Swapping residues in an antibody against a Neptunitalea chrysea protein

The target is the secretion system C-terminal sorting domain-containing protein from Neptunitalea chrysea.

Target sequence: MNISQLHTPINYSSDCALGVDVVEGNQTIAVYPNPTSNFITIDTPMDIDYIELYDLTGRKLNTFYTGFEKLPLDCAKGTYLLKMYASVLETKKVVVR

Starting antibody Fv, with each chain numbered sequentially: VH: DVQLQESGPGLVKPSQSLSLTCSVTGYSITRGGAWNWIRQFPGNKLEWMGYILSGGRTYYNPSLKNRVSITRDTSKNQFFLKLNSVTAEDTARYYCTRLGYVNEYWGQGTLVTVSA VL: DIVMTQSQKFMSTSVGDRVSITCKASQNIANSVAWYQQKPGQSPKLLIYSASSRYTGVPDRFTGSGSGTDFTLTINNMKSEDLADYFCQQTFDPPHTFGAGTKLELK

Predicted starting complex, target first:
Amino acid sequence: MNISQLHTPINYSSDCALGVDVVEGNQTIAVYPNPTSNFITIDTPMDIDYIELYDLTGRKLNTFYTGFEKLPLDCAKGTYLLKMYASVLETKKVVVR
Amino acid sequence: DVQLQESGPGLVKPSQSLSLTCSVTGYSITRGGAWNWIRQFPGNKLEWMGYILSGGRTYYNPSLKNRVSITRDTSKNQFFLKLNSVTAEDTARYYCTRLGYVNEYWGQGTLVTVSA
Amino acid sequence: DIVMTQSQKFMSTSVGDRVSITCKASQNIANSVAWYQQKPGQSPKLLIYSASSRYTGVPDRFTGSGSGTDFTLTINNMKSEDLADYFCQQTFDPPHTFGAGTKLELK
Repeated sequence: MNISQLHTPINYSSDCALGVDVVEGNQTIAVYPNPTSNFITIDTPMDIDYIELYDLTGRKLNTFYTGFEKLPLDCAKGTYLLKMYASVLETKKVVVR
Repeated sequence: DVQLQESGPGLVKPSQSLSLTCSVTGYSITRGGAWNWIRQFPGNKLEWMGYILSGGRTYYNPSLKNRVSITRDTSKNQFFLKLNSVTAEDTARYYCTRLGYVNEYWGQGTLVTVSA
Repeated sequence: DIVMTQSQKFMSTSVGDRVSITCKASQNIANSVAWYQQKPGQSPKLLIYSASSRYTGVPDRFTGSGSGTDFTLTINNMKSEDLADYFCQQTFDPPHTFGAGTKLELK
């Protein structure tokens, strides 16, 4: 766990957490369709560093560095969390049906 | 177009520090992406050394045992590698890269030799 | 660390052949695999990301497949310019480790 990450006001680290954080950010990132059957689109003017997909138990299921216009969610039906790393961390709930 | 260019000394003495600069043109290092250092040893083995993200967060390869640091100067659009306490086993070609599959970029690499 | 194993260090092939290069991950990494081509004197070039997506400008004779732990890069209709080293890399968790590489040579 890198404790020095706690001193940067804009950059979050999951290193210190139980693995899943939900932060209600501003509404600059659109994620659709939600619910989805197999893929999502990330629509934002920001350039994203990468995206992590988590289940609700906090287990990481995938990491994506590109392909944000059609991001495959090969997951069982359920609710998932997307952590989107850009200049700030944003988290969105995604439902696979 | 985005370009990455490595610069720094090609010869470093054992026990000293290796310092390299990646100069980035055509894209701001704070706008997005993961900004990596990767080295290639004689015999072609590739090793990911670490990255600095657009927000400044860093991750380092544990195999480097805290010898590595990656920093940046956003006003010059540069990021840096420092590797302490080098030995001959650190002789390699060092690349800086931007990881981003639509826009992945590699520098041409710079050879660093560690020799007495 | 996630270990990426390319079991064949060396493969002999002929122009026109179908060639398959394999890579195994030490744990499930979903589709978080990239494939690189490297020719002598050049930096690695990205071919495939997310296991099966071709990078911009990569010919369609290069295809990637697999998920979980077993991944394959396939070159259909092998051409002389495809003689190179090929590396897989996992992008699931840092450190983003590489396989040891597979060198293609002409018979």

All structures and outcomes here are computed predictions, and none comes from a binding measurement.

1. The first design swaps heavy-chain tyrosine 101 to asparagine in CDR-H3, where the ring rests against target Tyr65 and Thr66. Scoring suggests unchanged binding, so the starting antibody remains the current lead. Asn101 only grazes Thr66, but the pose shifts and light-chain His96 settles against Tyr65, which may offset the lost packing.

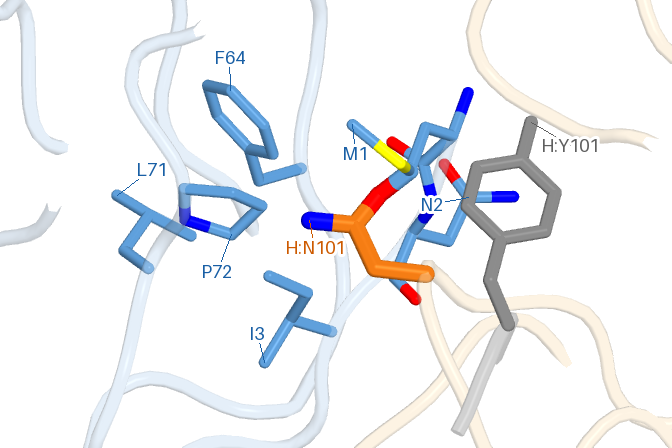
Heavy-chain tyrosine 101 (gray) to asparagine (orange), with the old binder laid onto the new pose and target residues including Phe64, Leu71 and Pro72 in blue. The close-ups each come from a single predicted structure, whose polar contacts are dashed; the discussion ignores those that don't recur across predictions.

2. This design swaps light-chain serine 32 to histidine and phenylalanine 92 to threonine. Ser32, in CDR-L1, hydrogen-bonds to target Asn62 and the Thr63 backbone. Phe92, in CDR-L3, lies along target Lys60, Leu61 and Asn62, its backbone bonding to Lys60 and Thr63. The predicted change in binding is a decrease, and the current lead stays. The antibody cannot be placed reliably, so crowding by histidine and loss of aromatic packing are only possibilities.

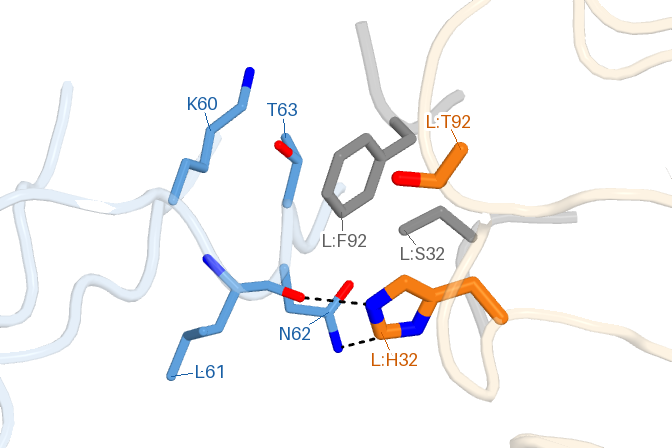
Light-chain serine 32 to histidine and phenylalanine 92 to threonine, with target Lys60 through Thr63.

3. Heavy-chain arginine 57 to glutamine replaces a CDR-H2 residue that leans on target Gln5. The swap is expected to leave affinity intact and is not kept. Gln57 makes no lasting contact, while heavy-chain Tyr27 gains packing against target Asp47, and heavy-chain Ala34 and Tyr51 against target Tyr65. The Gln5 contact seems dispensable.

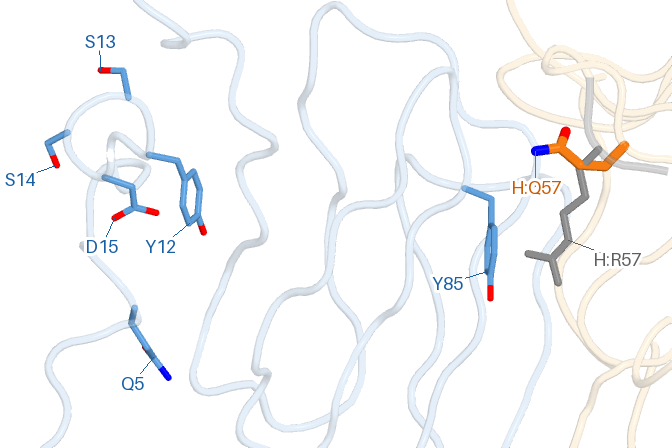
Heavy-chain arginine 57 to glutamine, with target residues including Gln5, Asp15 and Tyr85.

4. Heavy-chain glycine 33 to aspartate comes with heavy-chain leucine 53 to isoleucine. Gly33, in CDR-H1, bonds through its backbone to target Asp49, and Leu53, in CDR-H2, touches target Asp49 and Tyr50. Predicted affinity is flat, and neither swap is kept. In a different pose, Asp33 hydrogen-bonds to target Thr66 and the Gly67 backbone but approaches the like-charged Glu69, while Ile53 touches only Asp49. Gains and penalties may cancel.

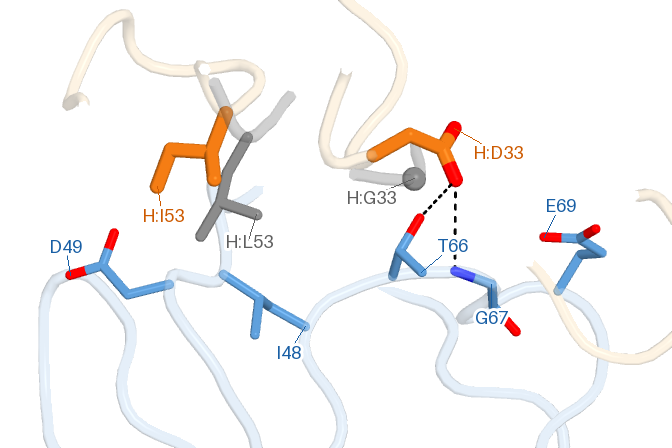
Heavy-chain glycine 33 to aspartate and leucine 53 to isoleucine, with the old binder laid onto the new pose, near target Asp49, Thr66, Gly67 and Glu69.

5. Heavy-chain arginine 31 to lysine alters a CDR-H1 residue that packs against target Asp47 and forms a salt bridge with it. Our calculations indicate that the swap favors complex formation, making this the current lead. Lys31 keeps the packing without the salt bridge, so the contacts do not explain the gain.

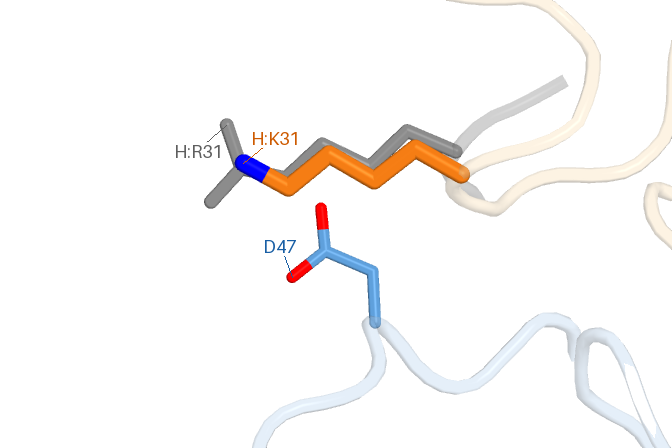
Heavy-chain arginine 31 to lysine, with target Asp47.

6. Heavy-chain alanine 34 to serine adds a hydroxyl to a CDR-H1 residue with no stable target contact. Scoring suggests better binding, and the swap joins the current lead. Ser34 has no regular partner either, but the pose shifts and light-chain Ser32 loses its hydrogen bond to target Asn62. The benefit is presumably indirect.

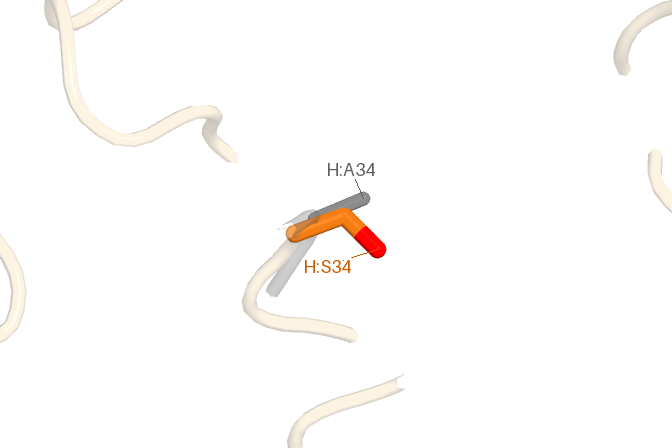
Heavy-chain alanine 34 to serine, with no target residue close enough to draw.

7. This design swaps heavy-chain lysine 31 to asparagine and leucine 53 to asparagine. Lys31 touches target Asp47, and Leu53 now rests against target Tyr50 and Tyr85. The predicted change in binding is a large decrease, so both are dropped. No dependable pose emerges. A polar amide may suit two aromatic rings less well than leucine does, but the swaps cannot be judged separately.

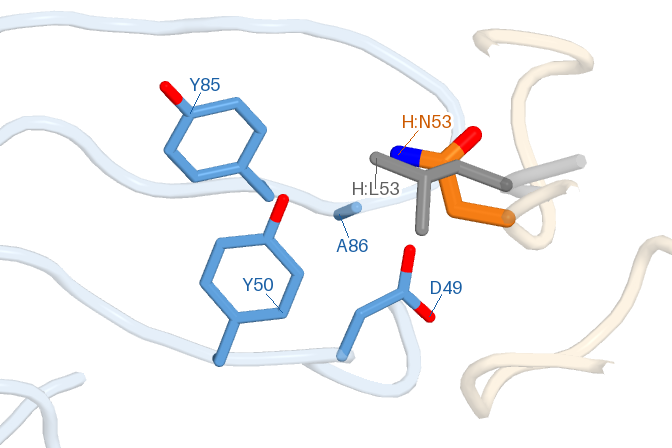
Heavy-chain leucine 53 to asparagine, with target Asp49, Tyr50, Tyr85 and Ala86.

8. Heavy-chain glycine 55 to glutamine adds a side chain where CDR-H2 brushes target Asp49, Ala86 and Ser87. The swap is expected to lower affinity sharply and is discarded. Gln55 packs against Ser87, while heavy-chain Arg57 loses contact with target Leu89. The loop may need glycine's small size or backbone freedom.

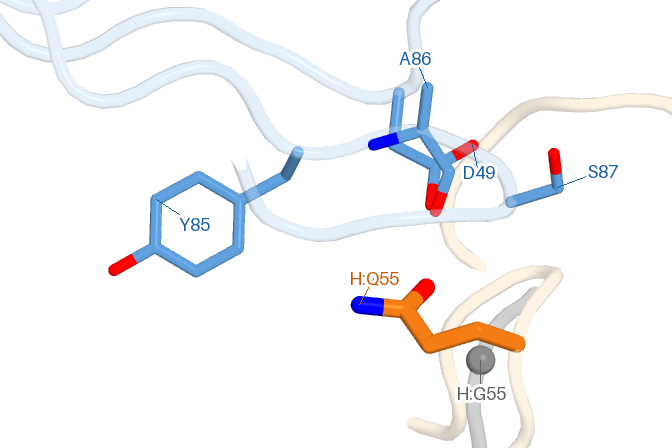
Heavy-chain glycine 55 to glutamine, with target Asp49, Tyr85, Ala86 and Ser87.

9. Heavy-chain glycine 32 to asparagine is paired with heavy-chain leucine 53 to lysine. Gly32, in CDR-H1, skims target Asp47 and Asp49, and Leu53 contacts target Tyr50 and Tyr85. Predicted affinity is far down, and the current lead stays. The antibody sits differently, with Asn32 against target Glu69 and Lys53 bonding to the backbone of target Ile48 and Tyr65. Lost hydrophobic packing could contribute, as in design 7, though again two residues change.

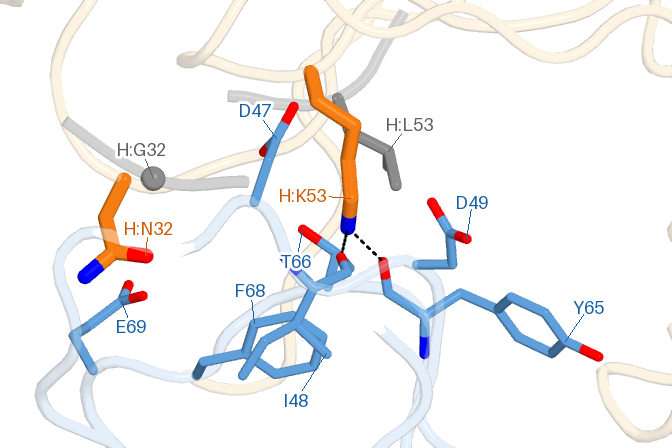
Heavy-chain glycine 32 to asparagine and leucine 53 to lysine, with the old binder laid onto the new pose, near target Ile48, Tyr65 and Glu69.

10. Heavy-chain serine 54 to phenylalanine changes a CDR-H2 residue that hydrogen-bonds to target Asp49 through both backbone and side chain, and also to the target's Ala86 backbone. Our calculations indicate that the swap strongly disfavors complex formation, and it is dropped. The resulting pose is uncertain. Phenylalanine lacks the bonding hydroxyl and is probably too bulky for this polar spot.

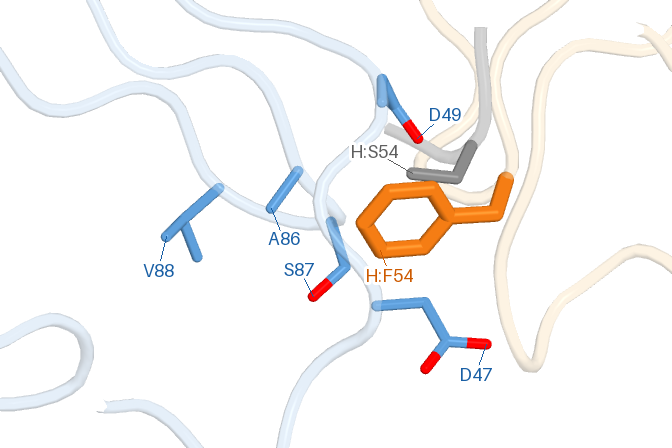
Heavy-chain serine 54 to phenylalanine, with the variant laid onto the earlier pose, near target Asp47, Asp49, Ala86 and Ser87.

11. This design swaps heavy-chain tyrosine 101 to arginine and light-chain threonine 91 to leucine. Both old residues pack against target Tyr65, and Thr91, in CDR-L3, also bonds to it through the backbone. Scoring suggests better binding, and both enter the current lead. In a shifted pose, Arg101 forms a salt bridge with target Glu69, packs against Phe68 and Glu69, hydrogen-bonds to the Ile42 backbone, and pairs backbone to backbone with Gly67 and Phe68. Leu91 still touches Tyr65, now joined by heavy-chain Ser34. Heavy-chain Tyr51 moves its packing and hydrogen bond from target Tyr50 to Tyr65, and heavy-chain Tyr27 loses its bond to target Asp47. Arginine's reach and charge plausibly help, but neither swap is tested alone.

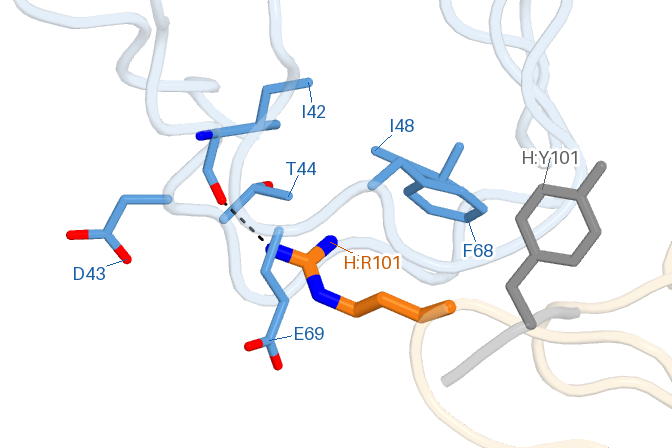
Heavy-chain tyrosine 101 to arginine, with the old binder laid onto the new pose, near target Ile42, Phe68 and Glu69.

12. Heavy-chain valine 102 to leucine comes with light-chain phenylalanine 92 to methionine. Val102, in CDR-H3, touches target Glu69, and Phe92 holds the target stretch from Lys60 to Thr63. The predicted change in binding is a decrease, so neither is kept. Both new residues reproduce the old contacts, leaving the loss unexplained.

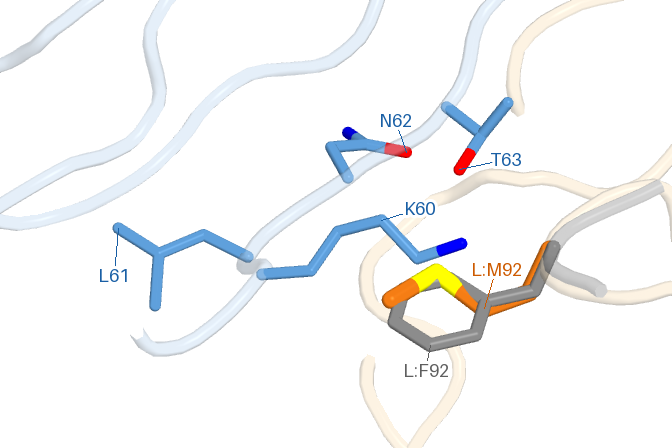
Light-chain phenylalanine 92 to methionine, with target Lys60 through Thr63.

13. Heavy-chain lysine 31 to arginine restores the starting residue where lysine packs against target Asp47. The swap is expected to leave affinity about the same, and lysine stays. Arg31 regains its salt bridge with Asp47, while heavy-chain Arg101 loses its bridge with target Glu69, possibly an even trade.

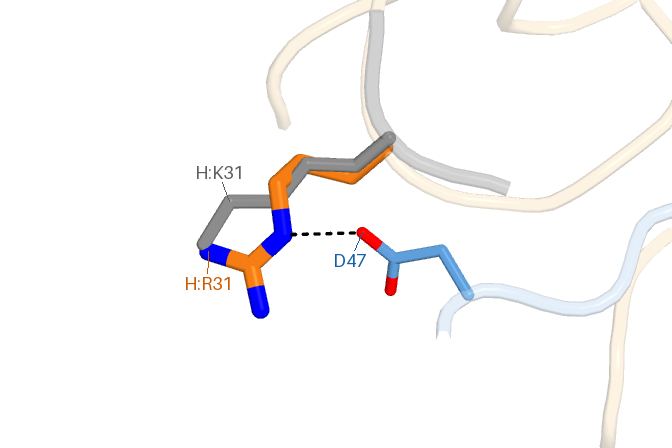
Heavy-chain lysine 31 to arginine, with target Asp47.

14. This design swaps heavy-chain glycine 100 to lysine and light-chain tyrosine 49 to threonine. Gly100, in CDR-H3, bonds through its backbone to target Thr66, and framework Tyr49 covers target Thr66 and Gly67. Predicted affinity drops steeply, and both are discarded. The pose shifts, Lys100 reaches target Asp47, and Thr49 finds no steady partner. Heavy-chain Ser34 and Tyr51 leave target Tyr65, although Tyr51 gains a bond to target Tyr50 and heavy-chain Arg101 packs against Thr66. A disturbed fit around Tyr65 and Thr66 is the likely cost.

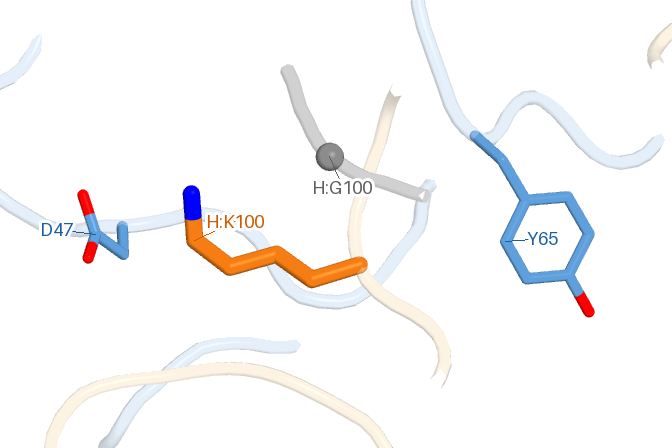
Heavy-chain glycine 100 to lysine, with target Asp47 and Tyr65.

15. Light-chain asparagine 31 to threonine changes a CDR-L1 residue that hydrogen-bonds to target Asn62. Our calculations indicate that the swap is neutral toward complex formation, and the current lead stays. Thr31 makes the same bond, suggesting that either small polar side chain serves.

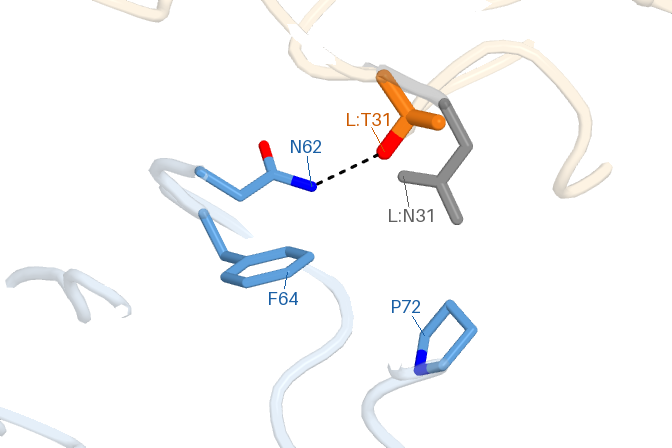
Light-chain asparagine 31 to threonine, with target Asn62, Phe64 and Pro72.

16. Heavy-chain valine 102 to serine replaces the side chain resting against target Glu69. Scoring suggests better binding, and this becomes the current lead. Ser102 hydrogen-bonds to Glu69. A hydroxyl probably suits that carboxylate better than valine or leucine, whose side chains cannot donate a hydrogen bond.

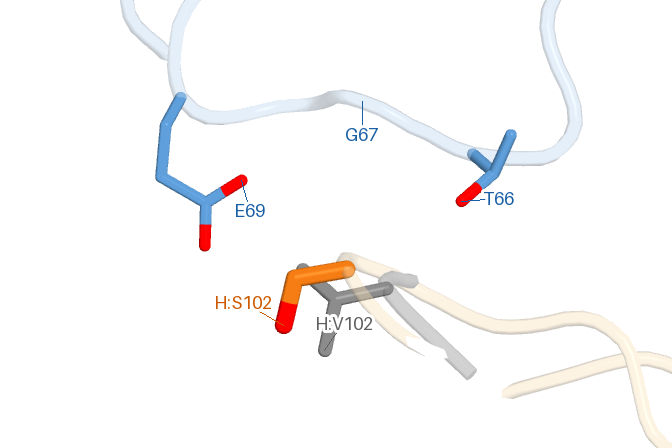
Heavy-chain valine 102 to serine, with target Thr66, Gly67 and Glu69.

17. Heavy-chain tyrosine 51 to arginine is paired with light-chain phenylalanine 92 to proline. Tyr51, in CDR-H2, packs against and hydrogen-bonds to target Tyr65, while Phe92 supplies packing and backbone bonds along target Lys60 to Thr63. The predicted change in binding is a large decrease, and both are dropped. The model settles on no trustworthy pose. Two aromatic rings are gone and proline lacks a backbone amide hydrogen, so either swap could be responsible.

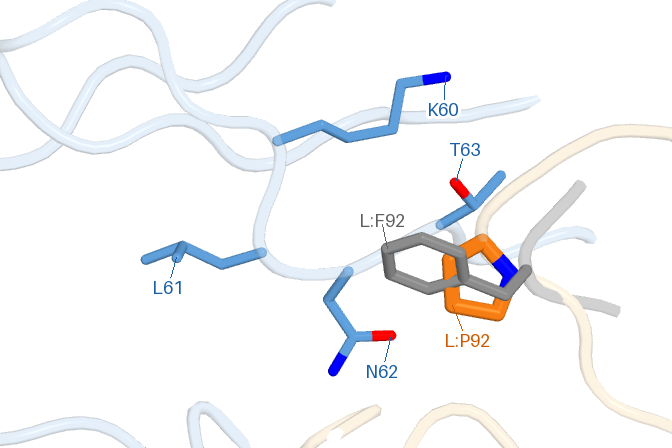
Light-chain phenylalanine 92 to proline, with target Lys60 through Thr63.

18. Heavy-chain lysine 31 to arginine returns, now alongside heavy-chain Ser102, with the lysine still touching target Asp47. The swap is expected to leave affinity intact and is not kept. Arg31 again adds a salt bridge with Asp47. Together with designs 5 and 13, this suggests that the bridge brings little net benefit.

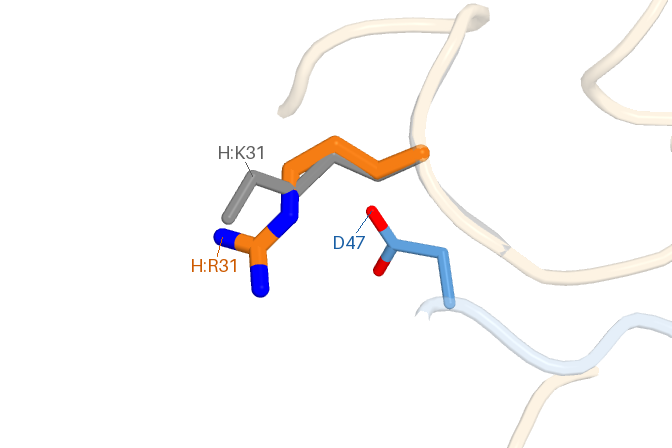
Heavy-chain lysine 31 to arginine, beside target Asp47.

The best overall is design 16, with a confidently modelled interface and far better predicted binding than the start. It carries heavy-chain arginine 31 to lysine, alanine 34 to serine, tyrosine 101 to arginine and valine 102 to serine, plus light-chain threonine 91 to leucine.

Final sequence: VH: DVQLQESGPGLVKPSQSLSLTCSVTGYSITKGGSWNWIRQFPGNKLEWMGYILSGGRTYYNPSLKNRVSITRDTSKNQFFLKLNSVTAEDTARYYCTRLGRSNEYWGQGTLVTVSA VL: DIVMTQSQKFMSTSVGDRVSITCKASQNIANSVAWYQQKPGQSPKLLIYSASSRYTGVPDRFTGSGSGTDFTLTINNMKSEDLADYFCQQLFDPPHTFGAGTKLELK

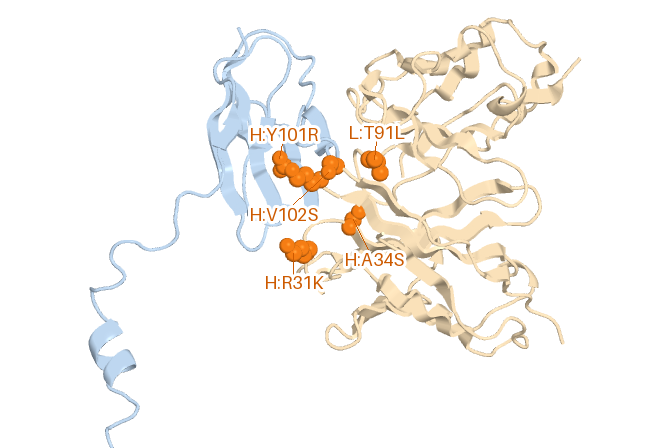
The whole final complex, with the target pale blue, the binder pale orange and the side chains that differ from the start as orange spheres.

The predictions favor a binder that grips the target loop from Tyr65 to Glu69. Target Glu69 is best matched by a positive charge at heavy-chain 101 and a small hydrogen-bond donor at 102, with the caveat that the arginine arrives together with light-chain Leu91. Heavy-chain Ser34, Tyr51 and Leu99 and light-chain His96 surround target Tyr65, while the heavy-chain Gly100 backbone and the light-chain Tyr49 ring meet target Thr66.

On one flank, around target Asp47, Asp49 and Tyr50, the favored heavy-chain residues are lysine or, in the later designs, arginine at 31, glycines at 32 and 55, a hydrophobic side chain at 53 and a small hydroxyl at 54. On the other, along target Lys60 to Thr63, the favored light chain keeps small polar residues at 31 and 32, phenylalanine at 92 and an aspartate at 93 to pair with Lys60.

The predictions argue against bulk at heavy-chain 54 and 55. Less directly, since the evidence comes from paired swaps, they also discourage polar residues at heavy-chain 53, a long side chain at heavy-chain 100, and loss of the rings at heavy-chain 51 and light-chain 49 and 92.